A phenylalanine on one helix of the target, a DUF3284 domain-containing protein from Bacillales, sits at the centre of this site, with the starting nanobody gathered around its ring. Methionines and a leucine extend it into a hydrophobic patch with a charged rim. All structures and effects on binding described here come from a prediction model, and none has been measured at the bench.

The target sequence: MADFRSSVIIAKPLDEVFAYMLDLDNIHEIMPIVVKREKLTEGTITKGTMLKETRRVRASDITSTIEVLEYEENRRFTTKSDSNGLIVEYKYDFYEISEGTQVELEATVKTTGLRMKLTKPFLVKMMKHEDGNQLLNLKDMLEGNHPVEEAEEEKQEEELTEPADEHKKD

The starting nanobody: QVQLVESGGGLVQAGGSLRLSCAASGFTPSIYAMAWFRRAPGKEREFVAAIILRDGVLFYTDSVKGRFTISRDHAKNTVSLQMNSLRPEDTAVYYCATYLGARSPAYWGQGTRVTVSA

Modelled complex:
Amino acid sequence: MADFRSSVIIAKPLDEVFAYMLDLDNIHEIMPIVVKREKLTEGTITKGTMLKETRRVRASDITSTIEVLEYEENRRFTTKSDSNGLIVEYKYDFYEISEGTQVELEATVKTTGLRMKLTKPFLVKMMKHEDGNQLLNLKDMLEGNHPVEEAEEEKQEEELTEPADEHKKD
Amino acid sequence: QVQLVESGGGLVQAGGSLRLSCAASGFTPSIYAMAWFRRAPGKEREFVAAIILRDGVLFYTDSVKGRFTISRDHAKNTVSLQMNSLRPEDTAVYYCATYLGARSPAYWGQGTRVTVSA
Repeated sequence: MADFRSSVIIAKPLDEVFAYMLDLDNIHEIMPIVVKREKLTEGTITKGTMLKETRRVRASDITSTIEVLEYEENRRFTTKSDSNGLIVEYKYDFYEISEGTQVELEATVKTTGLRMKLTKPFLVKMMKHEDGNQLLNLKDMLEGNHPVEEAEEEKQEEELTEPADEHKKD
Repeated sequence: QVQLVESGGGLVQAGGSLRLSCAASGFTPSIYAMAWFRRAPGKEREFVAAIILRDGVLFYTDSVKGRFTISRDHAKNTVSLQMNSLRPEDTAVYYCATYLGARSPAYWGQGTRVTVSA
């Protein structure tokens, strides 16, 4: 069962969305707290790839190791990170839909050692603060930076209001 | 350097109250969250309560809900734990912890002892 979920619809082809997300040069734009990810294993990213991730927290850098647990090109992938006993699994699923691409994220949080004593809601709140906007950032980068009034940072909500005539925009 | 100093522990009769305090110093950037943990004799350290300092969101373990209140004190990097209706099973060393982020190590204080007599 996921500890938190996120979903976004991106008006771009699925293969473009998938490739953008898997390009390590884009991670800082998707998760601003992440300075970089570096591949530790040879070859292209696939199941079993190991990454070193550096995050800037306040004035300090925190490094962790990420393992790619699942990888199915243009369909899904799963990462597992271990940061000082905080274990986070992110499962991403990509769906082609008429509006473009629907991206689903499921996050599972586990701990080892003393961190198992923290309440899950507290841990999840902290994790969402750091990583919770990743899909929204992905959308913004792929669709261009819009000063659109509905910068839907927290939720994607289409407010259906009846226009004056028939249809139009709105 | 960062420091956490707990205070307010002591001996109290069941049904009584204590107020613990944790003062954090040396944290130049803002602390993200502060929490209280406790370790009862013969047991592992367990979570008690936490506050996210930016938005004031509070968390409690079930056994203390309605009895304990975590709060942020004014004008200081200080949080308090008001403990009411104390029970003998609340007897523990209480530790303050600070978090700069989800993935950074917690900073721990030395602990303050609370003993609740029957």

Numbering runs sequentially along each chain, without an antibody scheme. At the outset, binder A33, A50, I52, F59 and Y99 surround the phenylalanine, target F122. Binder D55 and E44 form salt bridges with target K125 and K117, respectively. In CDR3, binder R103 reaches a mixed pocket lined by target R55, S83, M127, E130 and D131. Every mutation below is in the binder.

## Design 1: S30K

S30K, in CDR1, is predicted to be tolerated, with no real gain. The serine's backbone hydrogen bonds to target R58, whereas the lysine only grazes target L160 in the tail. That bond seems dispensable, and the starting nanobody remains the best design so far.

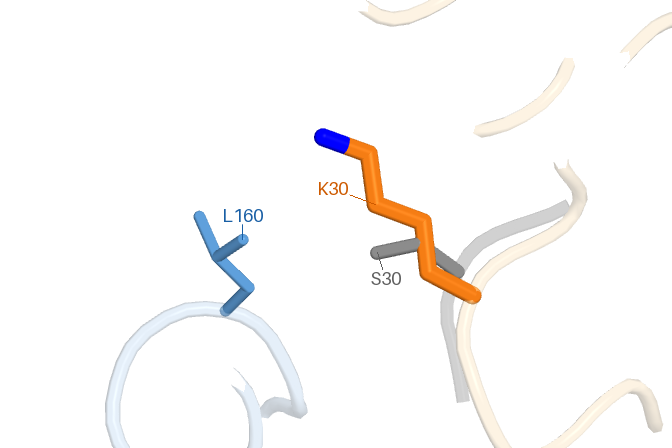
S30K near target L160, with the old binder laid onto the new pose, the old side chain in gray, the new in orange and target residues in blue. Throughout, dashed lines are the polar contacts of just the one model drawn; the discussion ignores those that don't recur across predictions.

## Design 2: G101K

With G101K in CDR3, the nanobody is about as likely to bind as before, by the model. The glycine lies at the fringe of target V57, M126 and E130, and the lysine merely brushes target I62. The binder shifts, giving up CDR1's hold on target R58 while its framework F47 gains target F122. These and other exchanges appear to cancel, and the lysine is not kept.

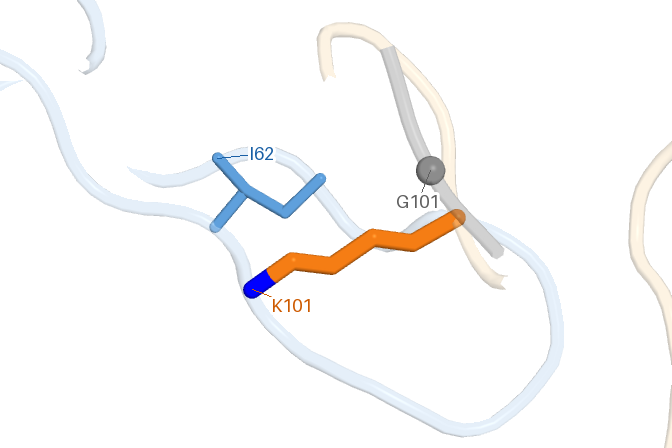
G101K beside target I62, with the old binder superposed on the new pose.

## Design 3: P29S/L100R

The pair P29S/L100R, in CDR1 and CDR3, is predicted to be advantageous. Both positions rest against target R58 before and after, but the arginine adds a hydrogen bond to target S60. As the pose adjusts, binder F47 meets target F122, and binder E44 loses its salt bridge to target K117.

Arginine offers an aliphatic stem much as leucine does, plus a polar tip that plausibly suits this rim. Neither mutation is tested alone, however, so the credit cannot be divided. Both are carried forward.

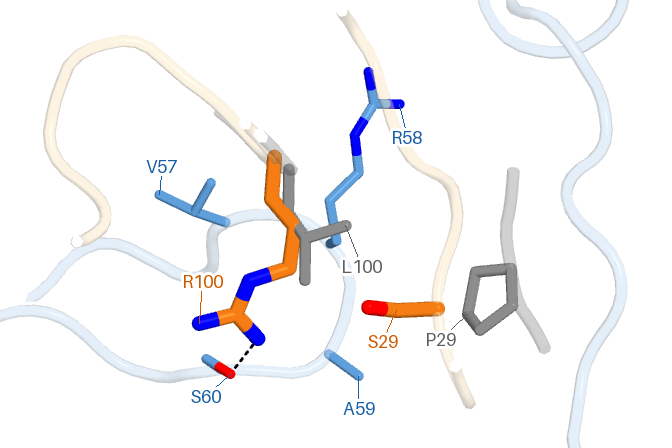
P29S/L100R along target V57, R58, A59 and S60, with the old binder laid onto the new pose.

## Design 4: R103Y

R103Y makes the nanobody more likely to bind, by the model. In the CDR3 pocket, the arginine forms salt bridges with target E130 and D131 but also sits near the positive charge of target R55. The tyrosine hydrogen bonds to target R55 and D131, keeps the packing against S83 and M127, and extends it to L86. In the shifted pose, binder R100 also reaches target V57, although its charge comes close to target R58.

My reading is that a pocket with both charges and a greasy wall is better served by a neutral ring whose hydroxyl can donate and accept hydrogen bonds. P29S/L100R/R103Y becomes the best design so far.

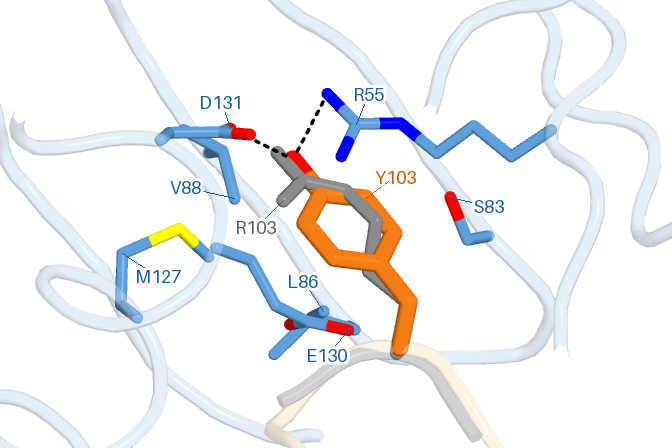
R103Y among target R55, S83, L86, V88, M127, E130 and D131.

## Design 5: R54I/G101S

Combining R54I in CDR2 with G101S in CDR3 is predicted to be severely damaging. Binder R54, which bonds to target H129 in the starting complex, has no stable partner by now, and isoleucine only skims that histidine. The serine gains a hydrogen bond to target E130, while binder Y103 loses its bond to target R55 and its backbone bond to target R115. A disturbed CDR3 is a reasonable suspect, though this pair cannot assign blame. Neither mutation is kept.

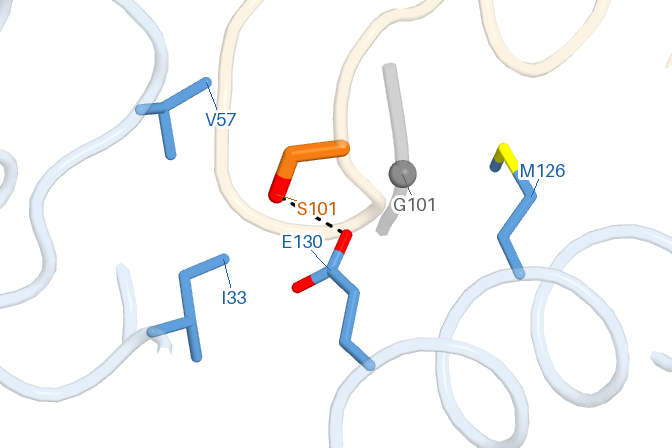
G101S with target I33, V57, M126 and E130.

## Design 6: R54I

On its own, R54I is predicted to be tolerated. Neither side chain holds a lasting contact with the target, so removing the charge apparently costs little. This points to the serine as the likelier problem in the previous pair. The best design so far keeps R54.

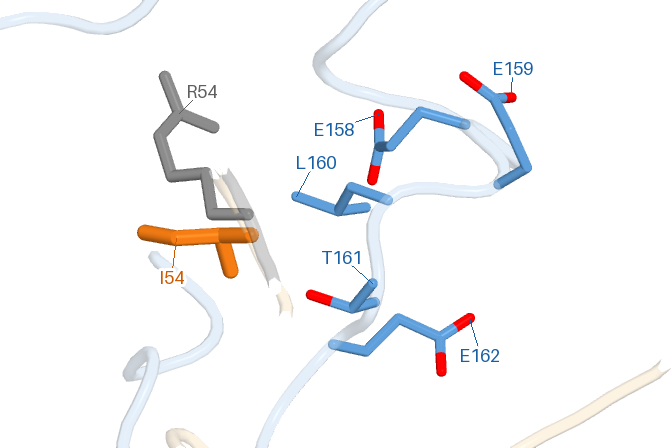
R54I with target tail residues E158 to E162.

## Design 7: G101S/S104A

The CDR3 pair G101S/S104A leaves the nanobody less likely to bind, by the model. Binder S101 again bonds to target E130 and now leans on target V57. Position 104 trades target V57 for I62 and gains a backbone hydrogen bond to target R115. These contacts look useful and do not account for the decline. The pair is dropped.

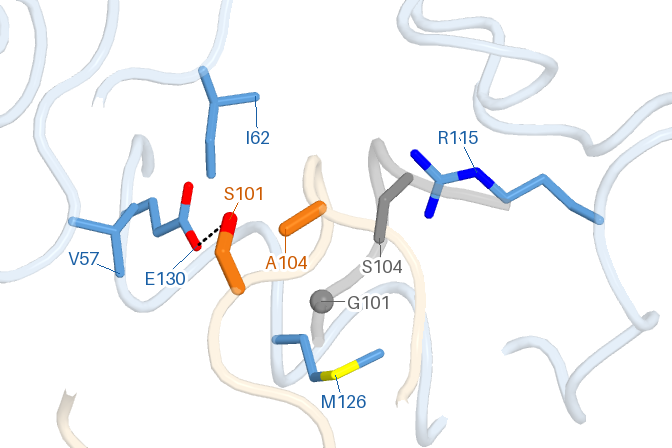
G101S/S104A with target V57, I62, R115, M126 and E130.

## Design 8: G101S

G101S alone is predicted to be strongly damaging. Where glycine only lightly touches target M126 and E130, serine contacts target V57 and bonds to E130, so the cost is hidden from a simple inventory of contacts.

Glycine may permit a backbone shape that CDR3 needs in its present pose. Any such need must depend on context, since lysine is tolerated here in the starting nanobody. The milder loss in design 7 suggests that S104A partly offsets the serine. Binder G101 stays.

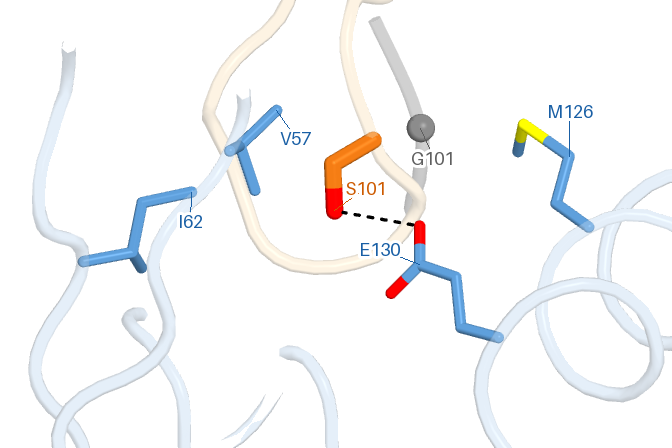
G101S amid target V57, I62, M126 and E130.

## Design 9: D55W

By the model, D55W in CDR2 makes binding far less likely. The aspartate pairs with target K125, and with tryptophan in its place the binder cannot be positioned reliably. Lost charge pairing, added bulk or both could be responsible, but there are no trustworthy new contacts to distinguish them. The aspartate is retained.

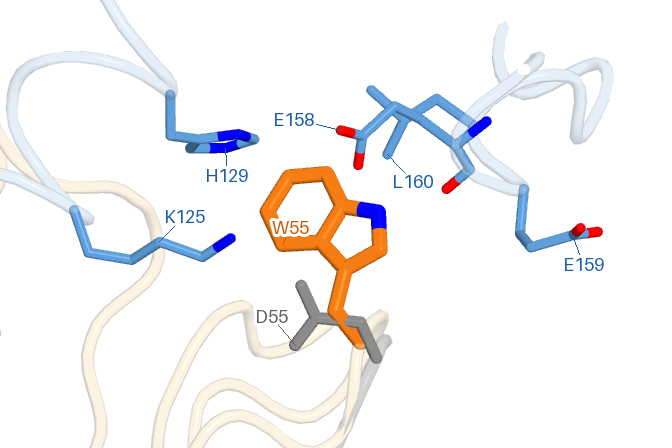
D55W laid onto the earlier design's pose, with target K125, H129 and E158 to L160.

## Design 10: G101S/A106P

G101S/A106P, both in CDR3, is predicted to be very damaging. The serine makes its familiar contacts with target V57 and E130, and position 106 has no settled contact as either alanine or proline. Binder S104 picks up target I62, while binder Y103 loses its hydrogen bond to target R55. Since serine alone causes a large loss, we learn only that proline fails to rescue it. Both are discarded.

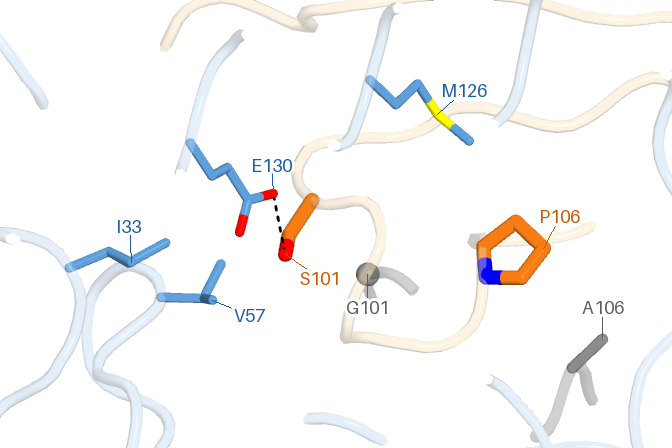
G101S/A106P with target I33, V57, M126 and E130.

## Design 11: A33G/S104A

With A33G in CDR1 and S104A in CDR3, the nanobody is much less likely to bind, by the model. Position 104 stays against target V57, but removing the methyl at 33 ends its contact with target F122. The pose moves and binder F47 also leaves that ring, although binder Y32 gains a bond to the backbone of target K125. A loosened seat for the phenylalanine is the natural inference, with the caveat that A33G is not isolated here. Neither mutation goes forward.

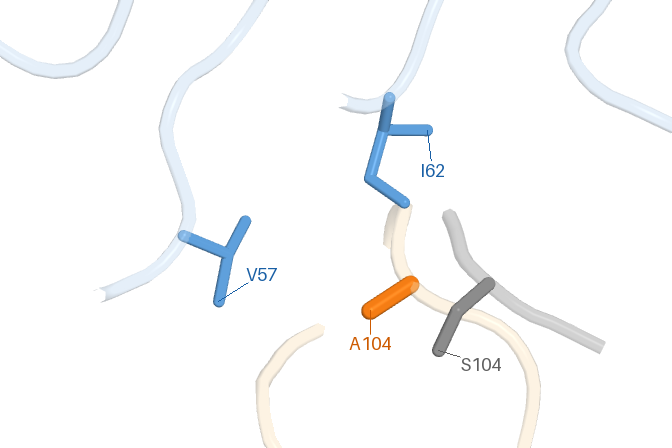
S104A beside target V57 and I62.

## Design 12: Y32N

Y32N, in CDR1, is predicted to be highly damaging. The tyrosine lies across target M126 and H129, whereas the shorter, polar asparagine scarcely reaches M126 and E130. The binder resettles, and its framework residues F37 and R45 come away from target M116. The broad ring probably both covers the helix and helps set the angle of approach. Y32 is kept.

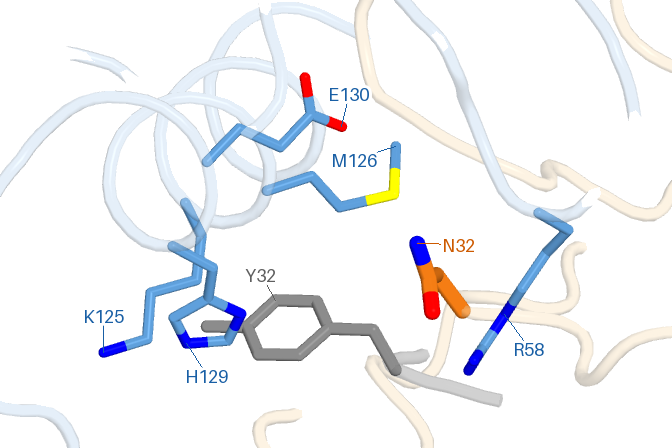
Y32N with target R58, K125, M126, H129 and E130.

## Design 13: Y32N/A33G

The neighbouring mutations Y32N/A33G make binding far less likely, by the model. The asparagine touches target M126 but not H129, and the glycine has only a glancing contact with target F122 and M126. In the altered pose, binder F47 loses target F122 and binder F37 loses target L118. Binder R54 now meets target H129, but this apparently cannot make up for shrinking both CDR1 side chains. The best design so far is unchanged.

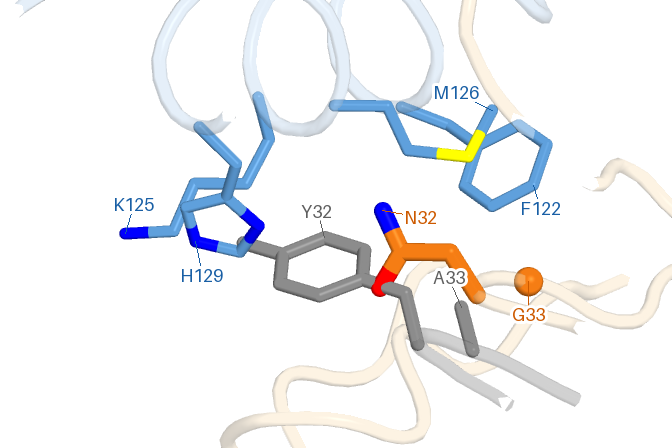
Y32N/A33G facing target F122, K125, M126 and H129.

## Design 14: F27L/V57I

F27L/V57I, in CDR1 and CDR2, is predicted to do substantial damage. Binder position 27 has no persistent target contact either way, and binder position 57 just grazes target K125 as valine or isoleucine. The direct contacts therefore explain little.

Elsewhere, binder F47 loses target F122, and binder R100 exchanges target V57 for a bond to target S60. An indirect effect on loop support is possible, but it cannot be pinned on either mutation. Both are set aside.

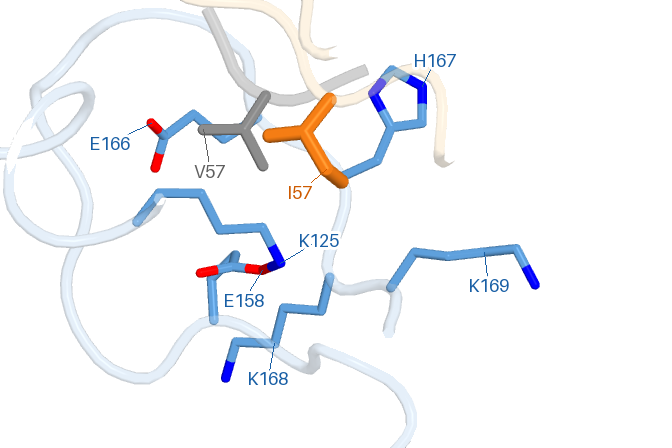
Binder V57I with target K125, E158 and E166 to K169.

## Design 15: R100K/Y103F

By the model, the CDR3 pair R100K/Y103F is much less likely to bind than the best design so far. The pose shifts, and the lysine keeps target V57, leaves R58 and forms a salt bridge with D165 in the target's tail. Phenylalanine still fills the pocket against target L86, V88 and M127, but without a hydroxyl it loses the hydrogen bonds to target R55 and D131. That fits a role for the hydroxyl, though the lysine may share the blame. R100 and Y103 remain.

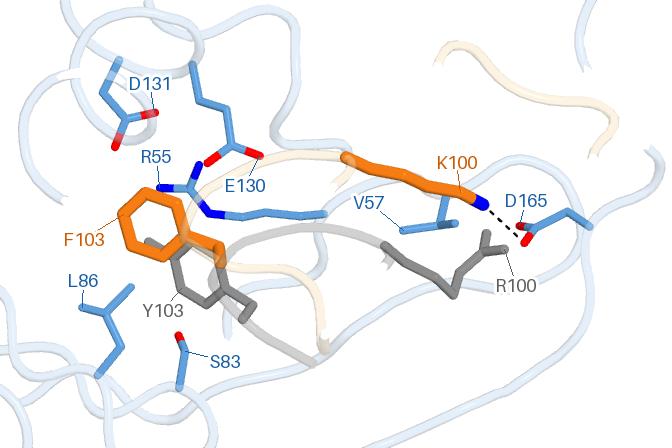
R100K/Y103F with target R55, V57, S83, L86, E130, D131 and D165.

## Design 16: G101W

G101W is predicted to be severely damaging. In place of glycine's faint contacts, the indole settles against target V57 and I62. The binder moves, so that its Y32 loses target H129 and its F37 loses target M116 and L118. Local packing seems to be bought at the expense of the wider interface, and the tryptophan is not adopted.

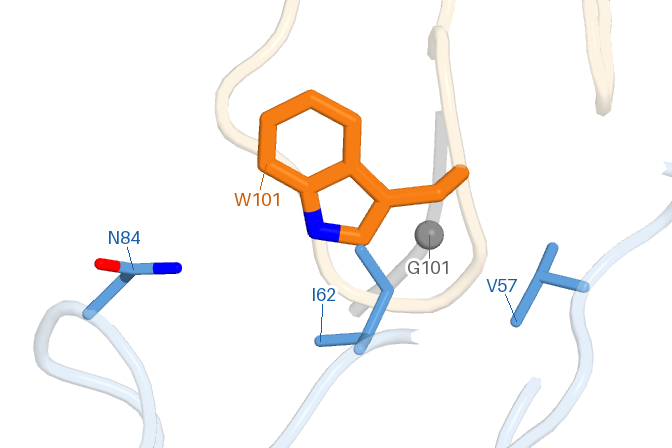
G101W near target V57, I62 and N84, with the old binder superposed on the new pose.

## Design 17: A50L

A50L, in CDR2, leaves the nanobody far less likely to bind, by the model. The alanine sits directly against target F122, and the leucine variant yields no dependable docking arrangement. I suspect that the larger side chain takes up room the ring needs, although no reliable structure confirms it. A50 is retained.

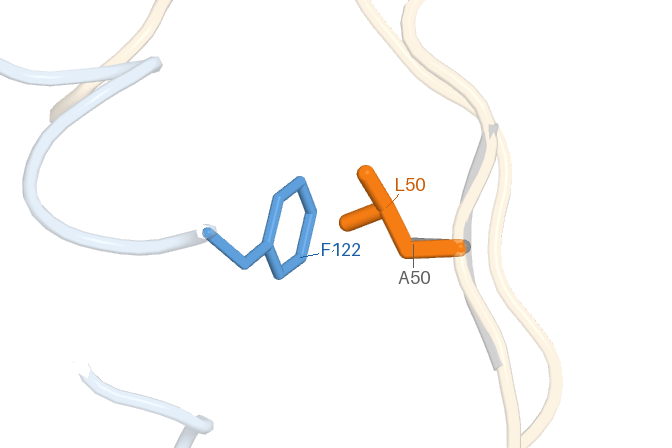
A50L laid onto the earlier design's pose, beside target F122.

## Design 18: A33W

In CDR1, A33W is predicted to be strongly damaging. The alanine touches target F122, while tryptophan spreads over target F122, M126 and H129. As the pose changes, binder Y32 loses those last two residues and binder F37 loses target M116. The indole appears to displace a neighbour that already covers this surface well, and it is not kept.

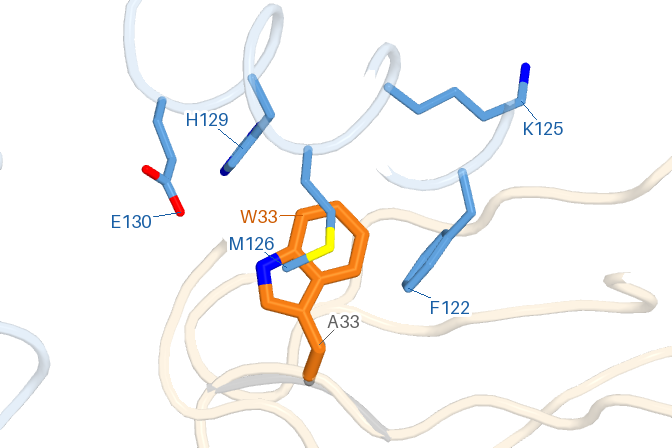
A33W with target F122, K125, M126, H129 and E130, the old binder laid onto the new pose.

## The final design

The overall best is design 4, carrying P29S/L100R/R103Y. By the model it is far more likely to bind than the starting nanobody, and its interface is predicted with confidence.

Its sequence: QVQLVESGGGLVQAGGSLRLSCAASGFTSSIYAMAWFRRAPGKEREFVAAIILRDGVLFYTDSVKGRFTISRDHAKNTVSLQMNSLRPEDTAVYYCATYRGAYSPAYWGQGTRVTVSA

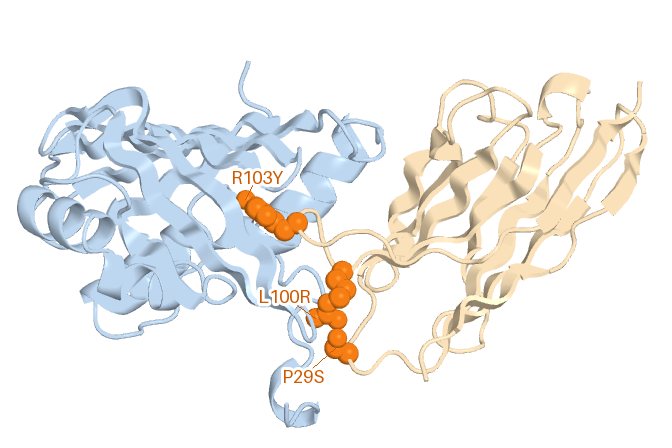
The whole final complex, with the target in pale blue, the binder in pale orange and the side chains of P29S/L100R/R103Y as orange spheres.

## What this target wants

The predictions favor a close-fitting hydrophobic cradle for target F122, with small alanines at binder 33 and 50 and larger walls from F47, I52, F59 and Y99. Beside it, they favor an aromatic ring at binder 32 over target M126 and H129, and an acid at binder 55 facing target K125. The binder's framework takes part too, with F37, R45 and W108 gathered at target M116.

In CDR3, the clearest preference is tyrosine over arginine at 103, where a ring with a hydroxyl can pack and also bond to target R55 and D131. Arginine at binder 100 and serine at 29 are favored as a pair, and with that set in place, glycine is preferred at 101. Binder positions 30 and 54 each accept the substitution tried, without benefit.

The predictions argue against bulk at binder 33, 50, 55 or 101, against trimming the CDR1 side chains that cover the helix, and against assuming that conservative swaps are safe. An extra hydrogen bond or packing contact is no guarantee of a predicted gain, so judge each mutation by how the whole nanobody sits afterwards.